Designing a nanobody against an NHLP leader peptide family protein

This site poses a problem of mixed chemistry: its helices and loops place nonpolar side chains among charges of both signs. A binder has to cover the former without stranding the latter. The target is an NHLP leader peptide family natural product from a Nitrospinota bacterium. All structures and binding effects here are computed, and none is measured.

Target sequence: MDETKKVELDAKWKKVAVQAVTSEEFKRRLVDDPITVLGQHGLTVPEKTEVKILSGKDFKIQLPPNPPPELEKVANWWQRRLDMIREFGKEEKVGPNSVIPEADEGV

Starting nanobody: EVQLVESGGGLVQTGDSLRLSCAASGSISDVLYMAWFRQAPGKQRELVARVIINGREFYADFAKVRFTISRDTAKQTVYLQMSSLRPEDTAVYYCAVATVDDKYWGQGTQVTVSS

A model of the two together, with the target as the first chain:
Amino acid sequence: MDETKKVELDAKWKKVAVQAVTSEEFKRRLVDDPITVLGQHGLTVPEKTEVKILSGKDFKIQLPPNPPPELEKVANWWQRRLDMIREFGKEEKVGPNSVIPEADEGV
Amino acid sequence: EVQLVESGGGLVQTGDSLRLSCAASGSISDVLYMAWFRQAPGKQRELVARVIINGREFYADFAKVRFTISRDTAKQTVYLQMSSLRPEDTAVYYCAVATVDDKYWGQGTQVTVSS
Repeated sequence: MDETKKVELDAKWKKVAVQAVTSEEFKRRLVDDPITVLGQHGLTVPEKTEVKILSGKDFKIQLPPNPPPELEKVANWWQRRLDMIREFGKEEKVGPNSVIPEADEGV
Repeated sequence: EVQLVESGGGLVQTGDSLRLSCAASGSISDVLYMAWFRQAPGKQRELVARVIINGREFYADFAKVRFTISRDTAKQTVYLQMSSLRPEDTAVYYCAVATVDDKYWGQGTQVTVSS
């Protein structure tokens, strides 16, 4: 991923991330349908990739066979952001004395 | 690079108060929120309180009355004031900082509340 493209993606993501923590309504929309909401902010998944949705709204970027290194870098950037959105949803859904499903908890 | 260090935990009696502190050891930019979580033996980690970038505070139901989150942005430090402690508050308390790029966790500080 070249530096110019990364700067553009990071700037768009930062606006989304700030809005997600300051607006509960926006956060819910983002968590429920991240592809649509990100697209509304100028963030569309790379061409030649697919989005696979696993249980618990776990969005995975699927690469074609033998992907170019630049495509891999952009897909990795996207995967990290989709993972962060999922984490926002986990925190919102945990209430007092609630038991959450087993999942990797980063440390 | 960035480490979060919790302090202030310990063994106390029912009804006591404790103040937890969590300080970042490195420079953190683009902070979205700072938070406290806790994990009791055999239970899942749960949110206690969160303070977001605009200063708004959020509390779990069990914490709304008895606990207060606060921050000192100049010191990159977040606090949890716990009052009227009960045995069910016994847990390891973890601080967390979320930025636009990443989420950091502390190692945790033990709080034990005896009868």

Numbering is sequential along each chain, without an antibody scheme. Each candidate is compared with the parent sequence, the best design up to that point, and substitutions are always in the binder.

Glutamine in place of Leu32, in CDR1, makes a far poorer predicted binder. The leucine rests against target Ala17, Val18 and Val21, whereas the candidate has no reliable docked position. A polar amide probably suits this nonpolar helix face badly.

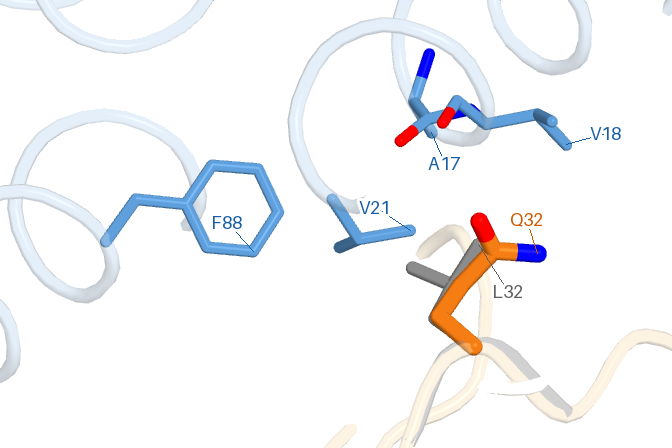
Glutamine in place of Leu32, overlaid on the parent's pose near target Ala17, Val18, Val21 and Phe88, with the old side chain gray, the new orange and target residues blue. The close-ups each come from a single predicted structure, whose polar contacts are dashed; the discussion ignores those that don't recur across predictions.

With lysine in place of Asp30 in CDR1 and phenylalanine in place of Asp102 in CDR3, predicted binding is reduced. The salt bridge from Asp30 to target Lys14 disappears, and Phe102, like the aspartate, only grazes target Met84. Losing the charge pair is a plausible cause, though neither substitution is tested alone.

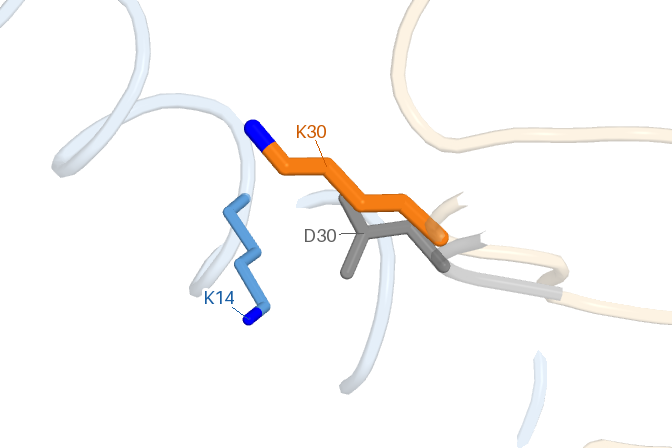
Lysine in place of Asp30, with target Lys14.

Histidine in place of Lys103, in CDR3, gives a poorer predicted binder. It lies against target Glu91 and hydrogen-bonds to it, but the lysine forms a salt bridge there. A mostly neutral ring seems a weak replacement for a full positive charge.

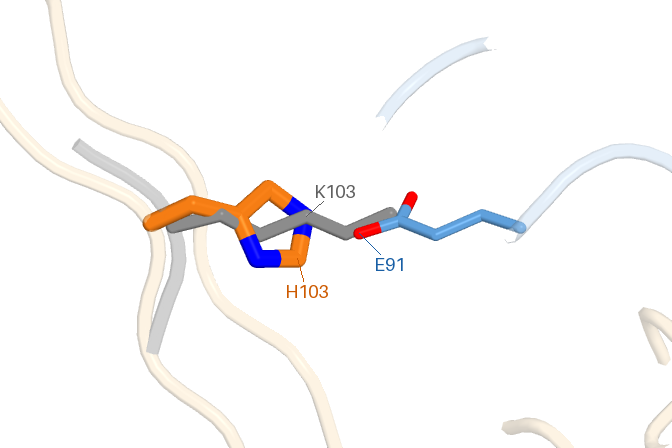
Histidine in place of Lys103, with target Glu91.

Glycine in place of Asp102 improves predicted binding. Neither residue does more than brush target Met84, but the binder shifts: its Ile53 meets target Val18, and its Asp101 moves away from the like charge of target Asp10. The benefit may therefore be indirect, through a more flexible CDR3. Gly102 joins the parent sequence.

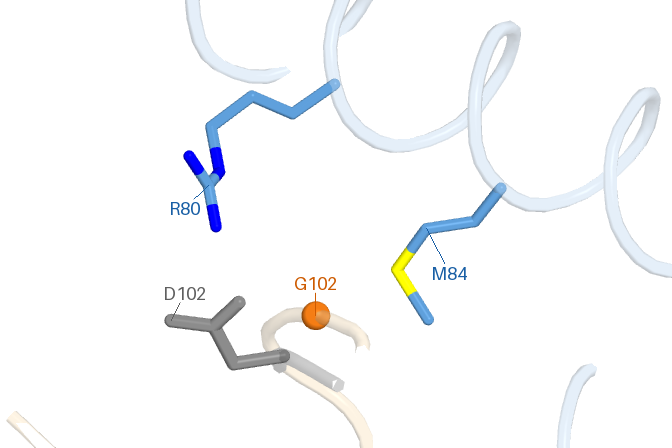
Glycine in place of Asp102, with target Arg80 and Met84.

Leucine in place of Val100 and tryptophan in place of Gly102, both in CDR3, reduce predicted binding. Leu100 keeps the backbone hydrogen bond to target Trp13 and adds packing there, while Trp102 reaches target Arg80. However, binder Asp30 loses target Lys14, and binder Ile53 leaves target Val18. The combined bulk may push these contacts apart.

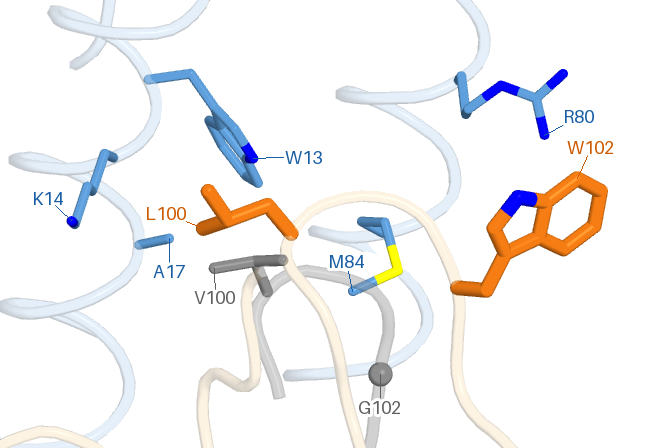
Leucine in place of Val100 and tryptophan in place of Gly102, with target Trp13, Lys14, Ala17, Arg80 and Met84.

A candidate with glycine in place of Asp30 and asparagine in place of Tyr33, both in CDR1, is a poorer predicted binder. Glycine cannot pair with target Lys14, and the short asparagine gives up the tyrosine's hydrogen bond and packing with target Glu91. Either loss could be responsible.

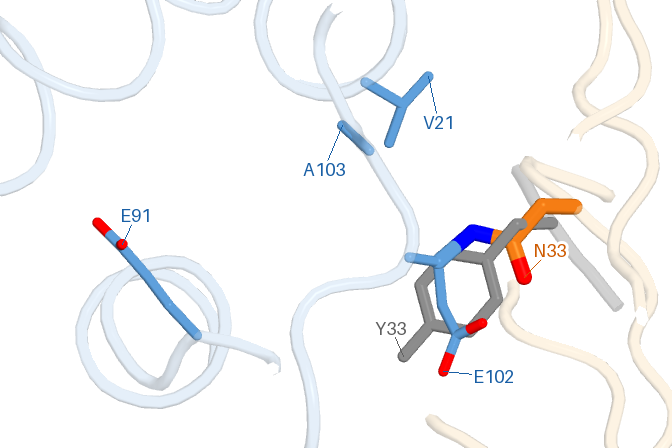
Asparagine in place of Tyr33, with target Val21, Glu91, Glu102 and Ala103.

Valine in place of Leu32 leaves predicted binding about the same. It keeps target Ala17 and Val18 but misses Val21 and Phe88, which leucine reaches in this parent. New CDR2 contacts with target Val21 and Thr22 may compensate. The parent keeps leucine.

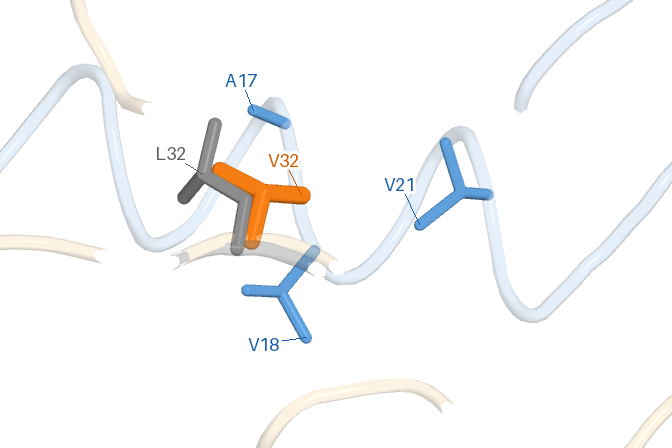
Valine in place of Leu32, with target Ala17, Val18 and Val21.

Predicted binding is reduced by methionine in place of Ile52, in CDR2. The side chain trades contact with target Thr22 for Val21 as the binder moves. A long, flexible chain may fit here less snugly than branched isoleucine.

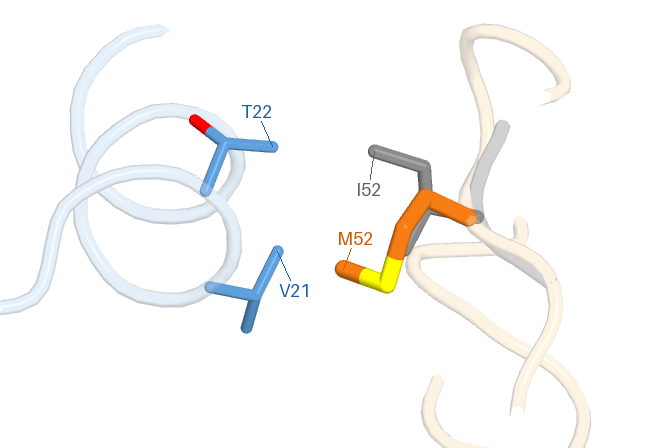
Methionine in place of Ile52, with target Val21 and Thr22.

Proline in place of Arg56, also in CDR2, yields a poorer predicted binder. Neither residue has much target contact, but binder Ile53 loses target Val18, and binder Asp101 again approaches target Asp10. Proline's constrained backbone may reshape the loop.

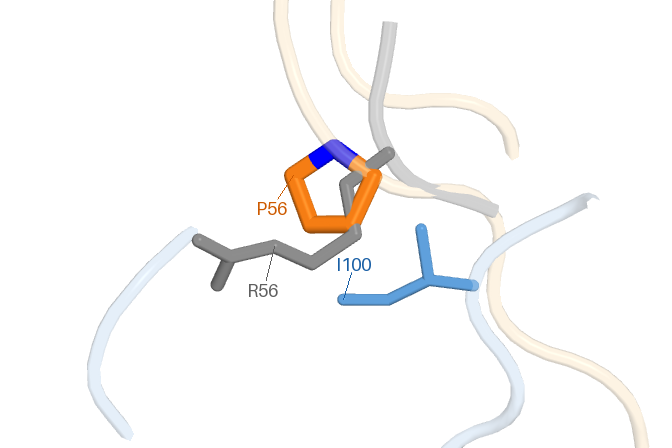
Proline in place of Arg56, with target Ile100.

With aspartate in place of Ile53, in CDR2, predicted binding is reduced. Isoleucine lies against target Val18, while aspartate finds no lasting partner. A carboxylate is probably ill suited to covering that nonpolar side chain.

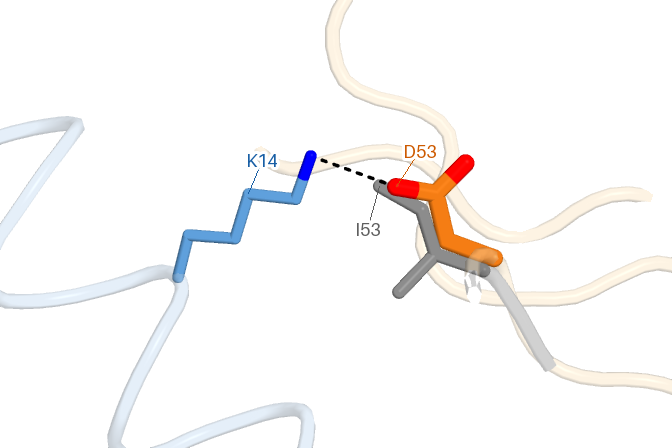
Aspartate in place of Ile53, with target Lys14.

Isoleucine in place of Leu32 makes a better predicted binder. It gives up target Phe88 but holds Ala17, Val18 and Val21. As the binder resettles, its Ile52 gains target Val21, its Asn54 hydrogen-bonds to target Thr22, and its Val100 meets target Trp13. Isoleucine may combine valine's branching with enough length to cover the patch. Ile32 is carried forward.

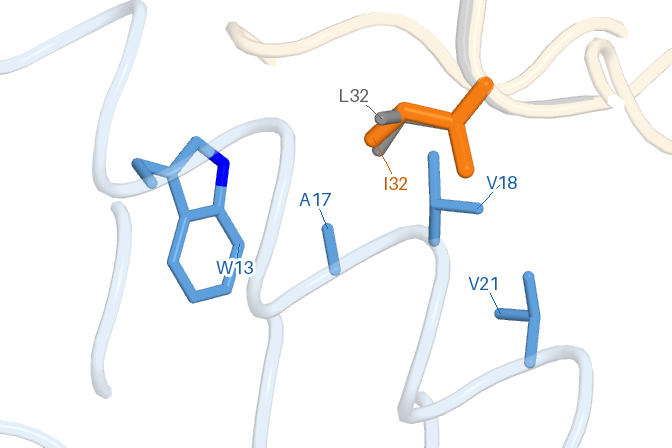
Isoleucine in place of Leu32, with target Trp13, Ala17, Val18 and Val21.

Tyrosine in place of Ile52 sharply reduces predicted binding. Isoleucine now sits against both Val21 and Thr22 of the target, and with tyrosine the model finds no dependable arrangement. The ring is probably too bulky for that space.

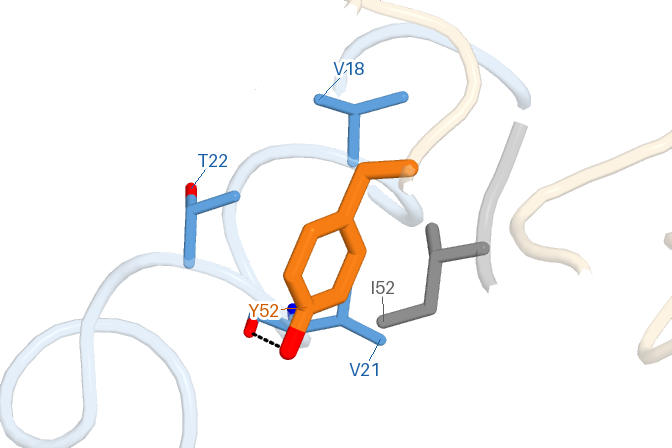
Tyrosine in place of Ile52, with target Val18, Val21 and Thr22.

Lysine in place of Arg50 in CDR2, together with tyrosine in place of Val100, gives a far poorer predicted binder. Lys50 loses the arginine's salt bridge to target Glu91 and sits near the like charge of target Lys27. Tyr100 covers more of the helix but loses a backbone hydrogen bond to target Arg81, and binder Asp30, Ile32 and Asn54 shed contacts too. The separate effects cannot be told apart.

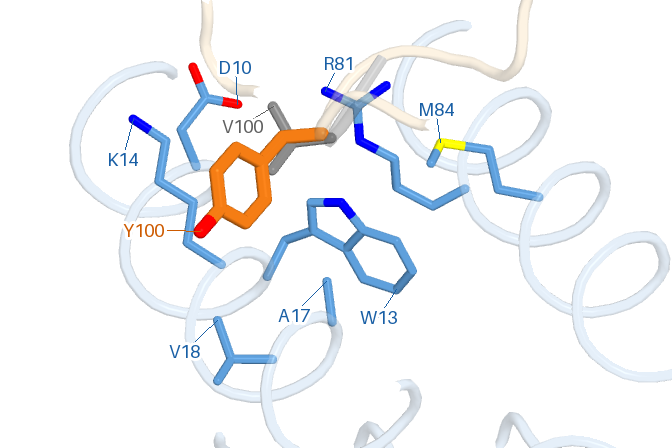
Tyrosine in place of Val100, with target residues including Trp13, Lys14, Ala17, Val18 and Arg81.

Histidine in place of Phe58 in CDR2 and leucine in place of Ala98 in CDR3 improve predicted binding. His58 keeps target Thr22 and Val94 while releasing Ser98. Leu98 reaches target Phe88, where alanine has no steady contact, and binder Asn54 gains target Val18. Covering the aromatic ring is an appealing explanation, but neither substitution is isolated. Both enter the parent sequence.

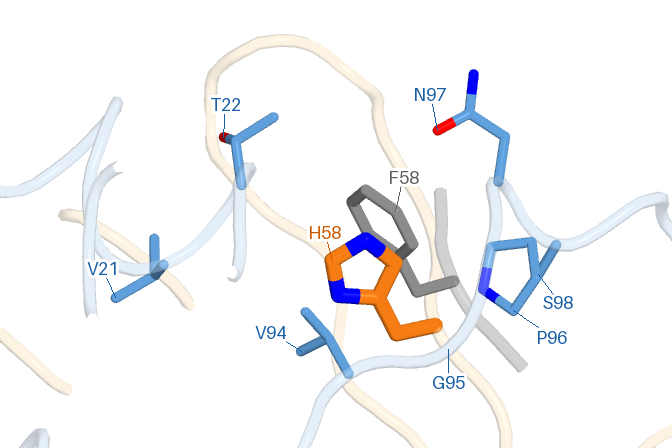
Histidine in place of Phe58, with target residues including Thr22, Val94 and Ser98.

Glutamate in place of Leu98 and threonine in place of Gly102 make a poorer predicted binder. The contact with target Phe88 goes, Glu98 only skims target Met84, and Thr102 finds no stable partner. A charge in this nonpolar area may be costly, as may a stiffer loop.

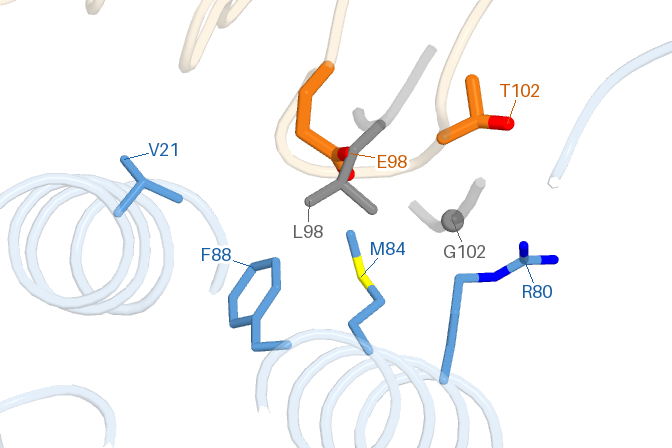
Glutamate in place of Leu98 and threonine in place of Gly102, with target Val21, Arg80, Met84 and Phe88.

With lysine in place of Tyr33, predicted binding is greatly reduced. In this parent the tyrosine covers target Val21 and hydrogen-bonds to target Glu91. Lysine forms a salt bridge to Glu91 and touches target Val107, but binder Arg50 loses both its own bridge to Glu91 and its hydrogen bond to the Val21 backbone. The new charge appears to displace an existing partner.

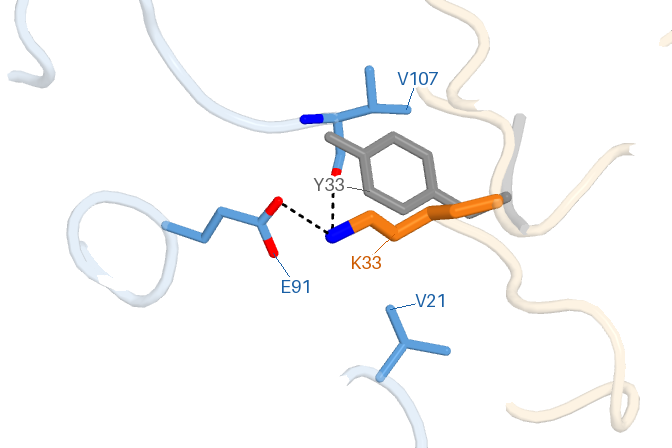
Lysine in place of Tyr33, with target Val21, Glu91 and Val107.

Predicted binding is essentially unchanged by methionine in place of Glu57, in CDR2. Glutamate only brushes target Ile100 and methionine holds no contact, so the position seems peripheral. Glu57 stays.

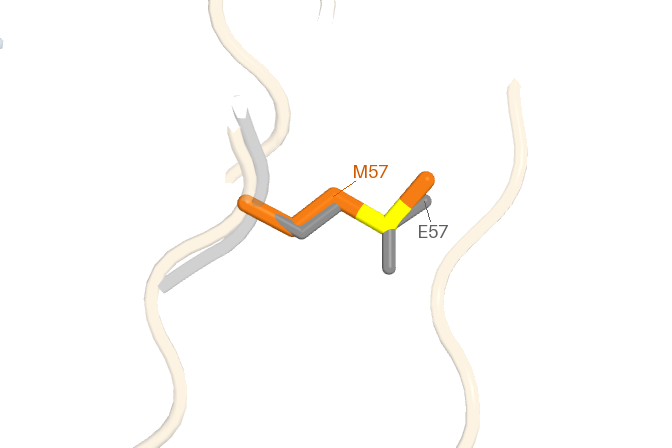
Methionine in place of Glu57, with no target residue near enough to draw.

Leucine in place of Ile32 and phenylalanine in place of Ile52 produce a far poorer predicted binder. Leu32 reaches target Val21, which Ile32 no longer does in this parent, but Phe52 loses target Thr22 and scarcely meets Val21. Binder Tyr33 and Arg50 also lose Val21. Given the tyrosine result at position 52, the ring is the likelier cause, though the leucine may contribute.

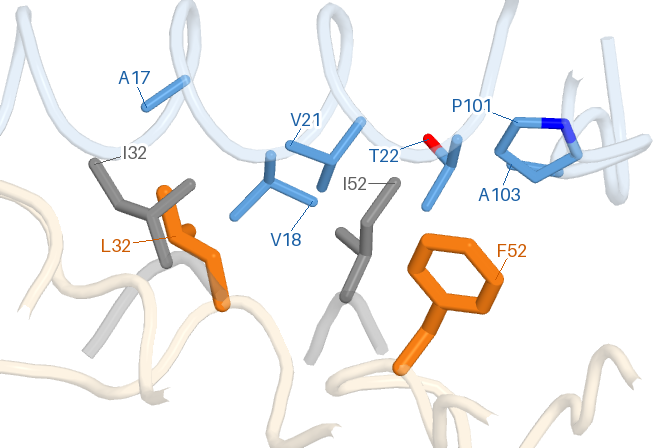
Leucine in place of Ile32 and phenylalanine in place of Ile52, with target residues including Ala17, Val18, Val21 and Thr22.

Arginine in place of Tyr33 and valine in place of Ile52 greatly reduce predicted binding. Val52 retains target Val21 and Thr22. Arg33 pairs with target Glu91, while binder Arg50 loses its salt bridge and backbone hydrogen bond. The resemblance to lysine at position 33 points toward the arginine, although valine is not tested alone.

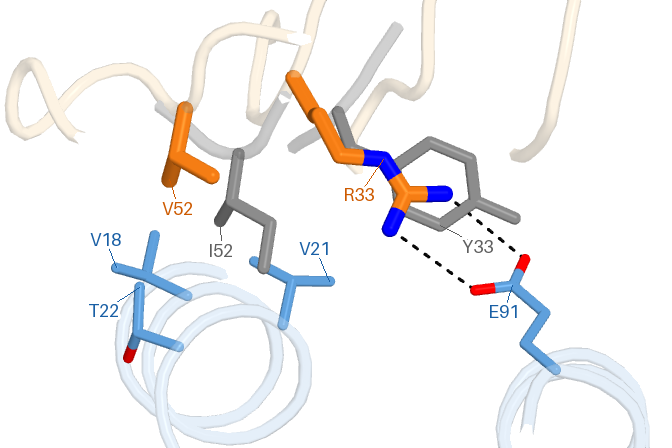
Arginine in place of Tyr33 and valine in place of Ile52, with target Val18, Val21, Thr22 and Glu91.

The best design overall carries Ile32, His58, Leu98 and Gly102. It is a far better predicted binder than the starting nanobody, and its interface is modelled with confidence.

Final sequence: EVQLVESGGGLVQTGDSLRLSCAASGSISDVIYMAWFRQAPGKQRELVARVIINGREHYADFAKVRFTISRDTAKQTVYLQMSSLRPEDTAVYYCAVLTVDGKYWGQGTQVTVSS

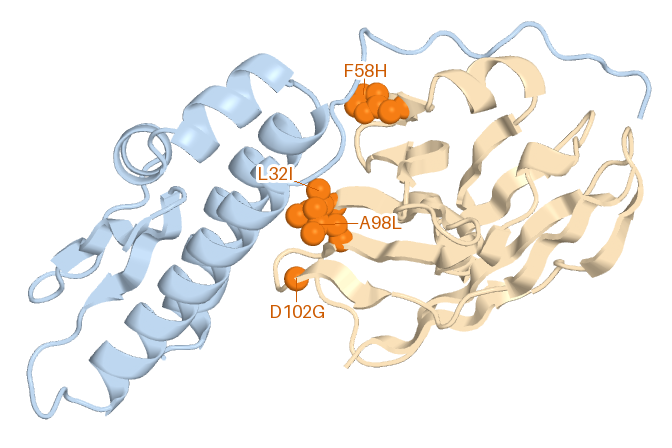
The final complex, with the target pale blue, the binder pale orange and side chains that differ from the start as orange spheres.

Against the target's Ala17, Val18, Val21 and Thr22, the predictions favor branched nonpolar side chains, with isoleucine at binder positions 32, 52 and 53. In CDR3 they favor Val100 beside target Trp13 and Lys14, and glycine at 102. Leu98 on target Phe88 and His58 by target Thr22 and Val94 are supported only as a pair. Around this core, the favored design pairs binder Asp30 with target Lys14 and binder Asp101 with target Arg81, although Asp101 ends up near target Asp10. Target Glu91 takes salt bridges from binder Arg50 and Lys103 and a hydrogen bond from Tyr33.

The predictions argue against polar residues at binder positions 32 and 53, methionine or aromatic rings at 52, proline at 56 and a positive charge at 33. They also discourage giving up existing salt bridges, or adding CDR3 bulk that gains local contact while loosening the rest of the interface.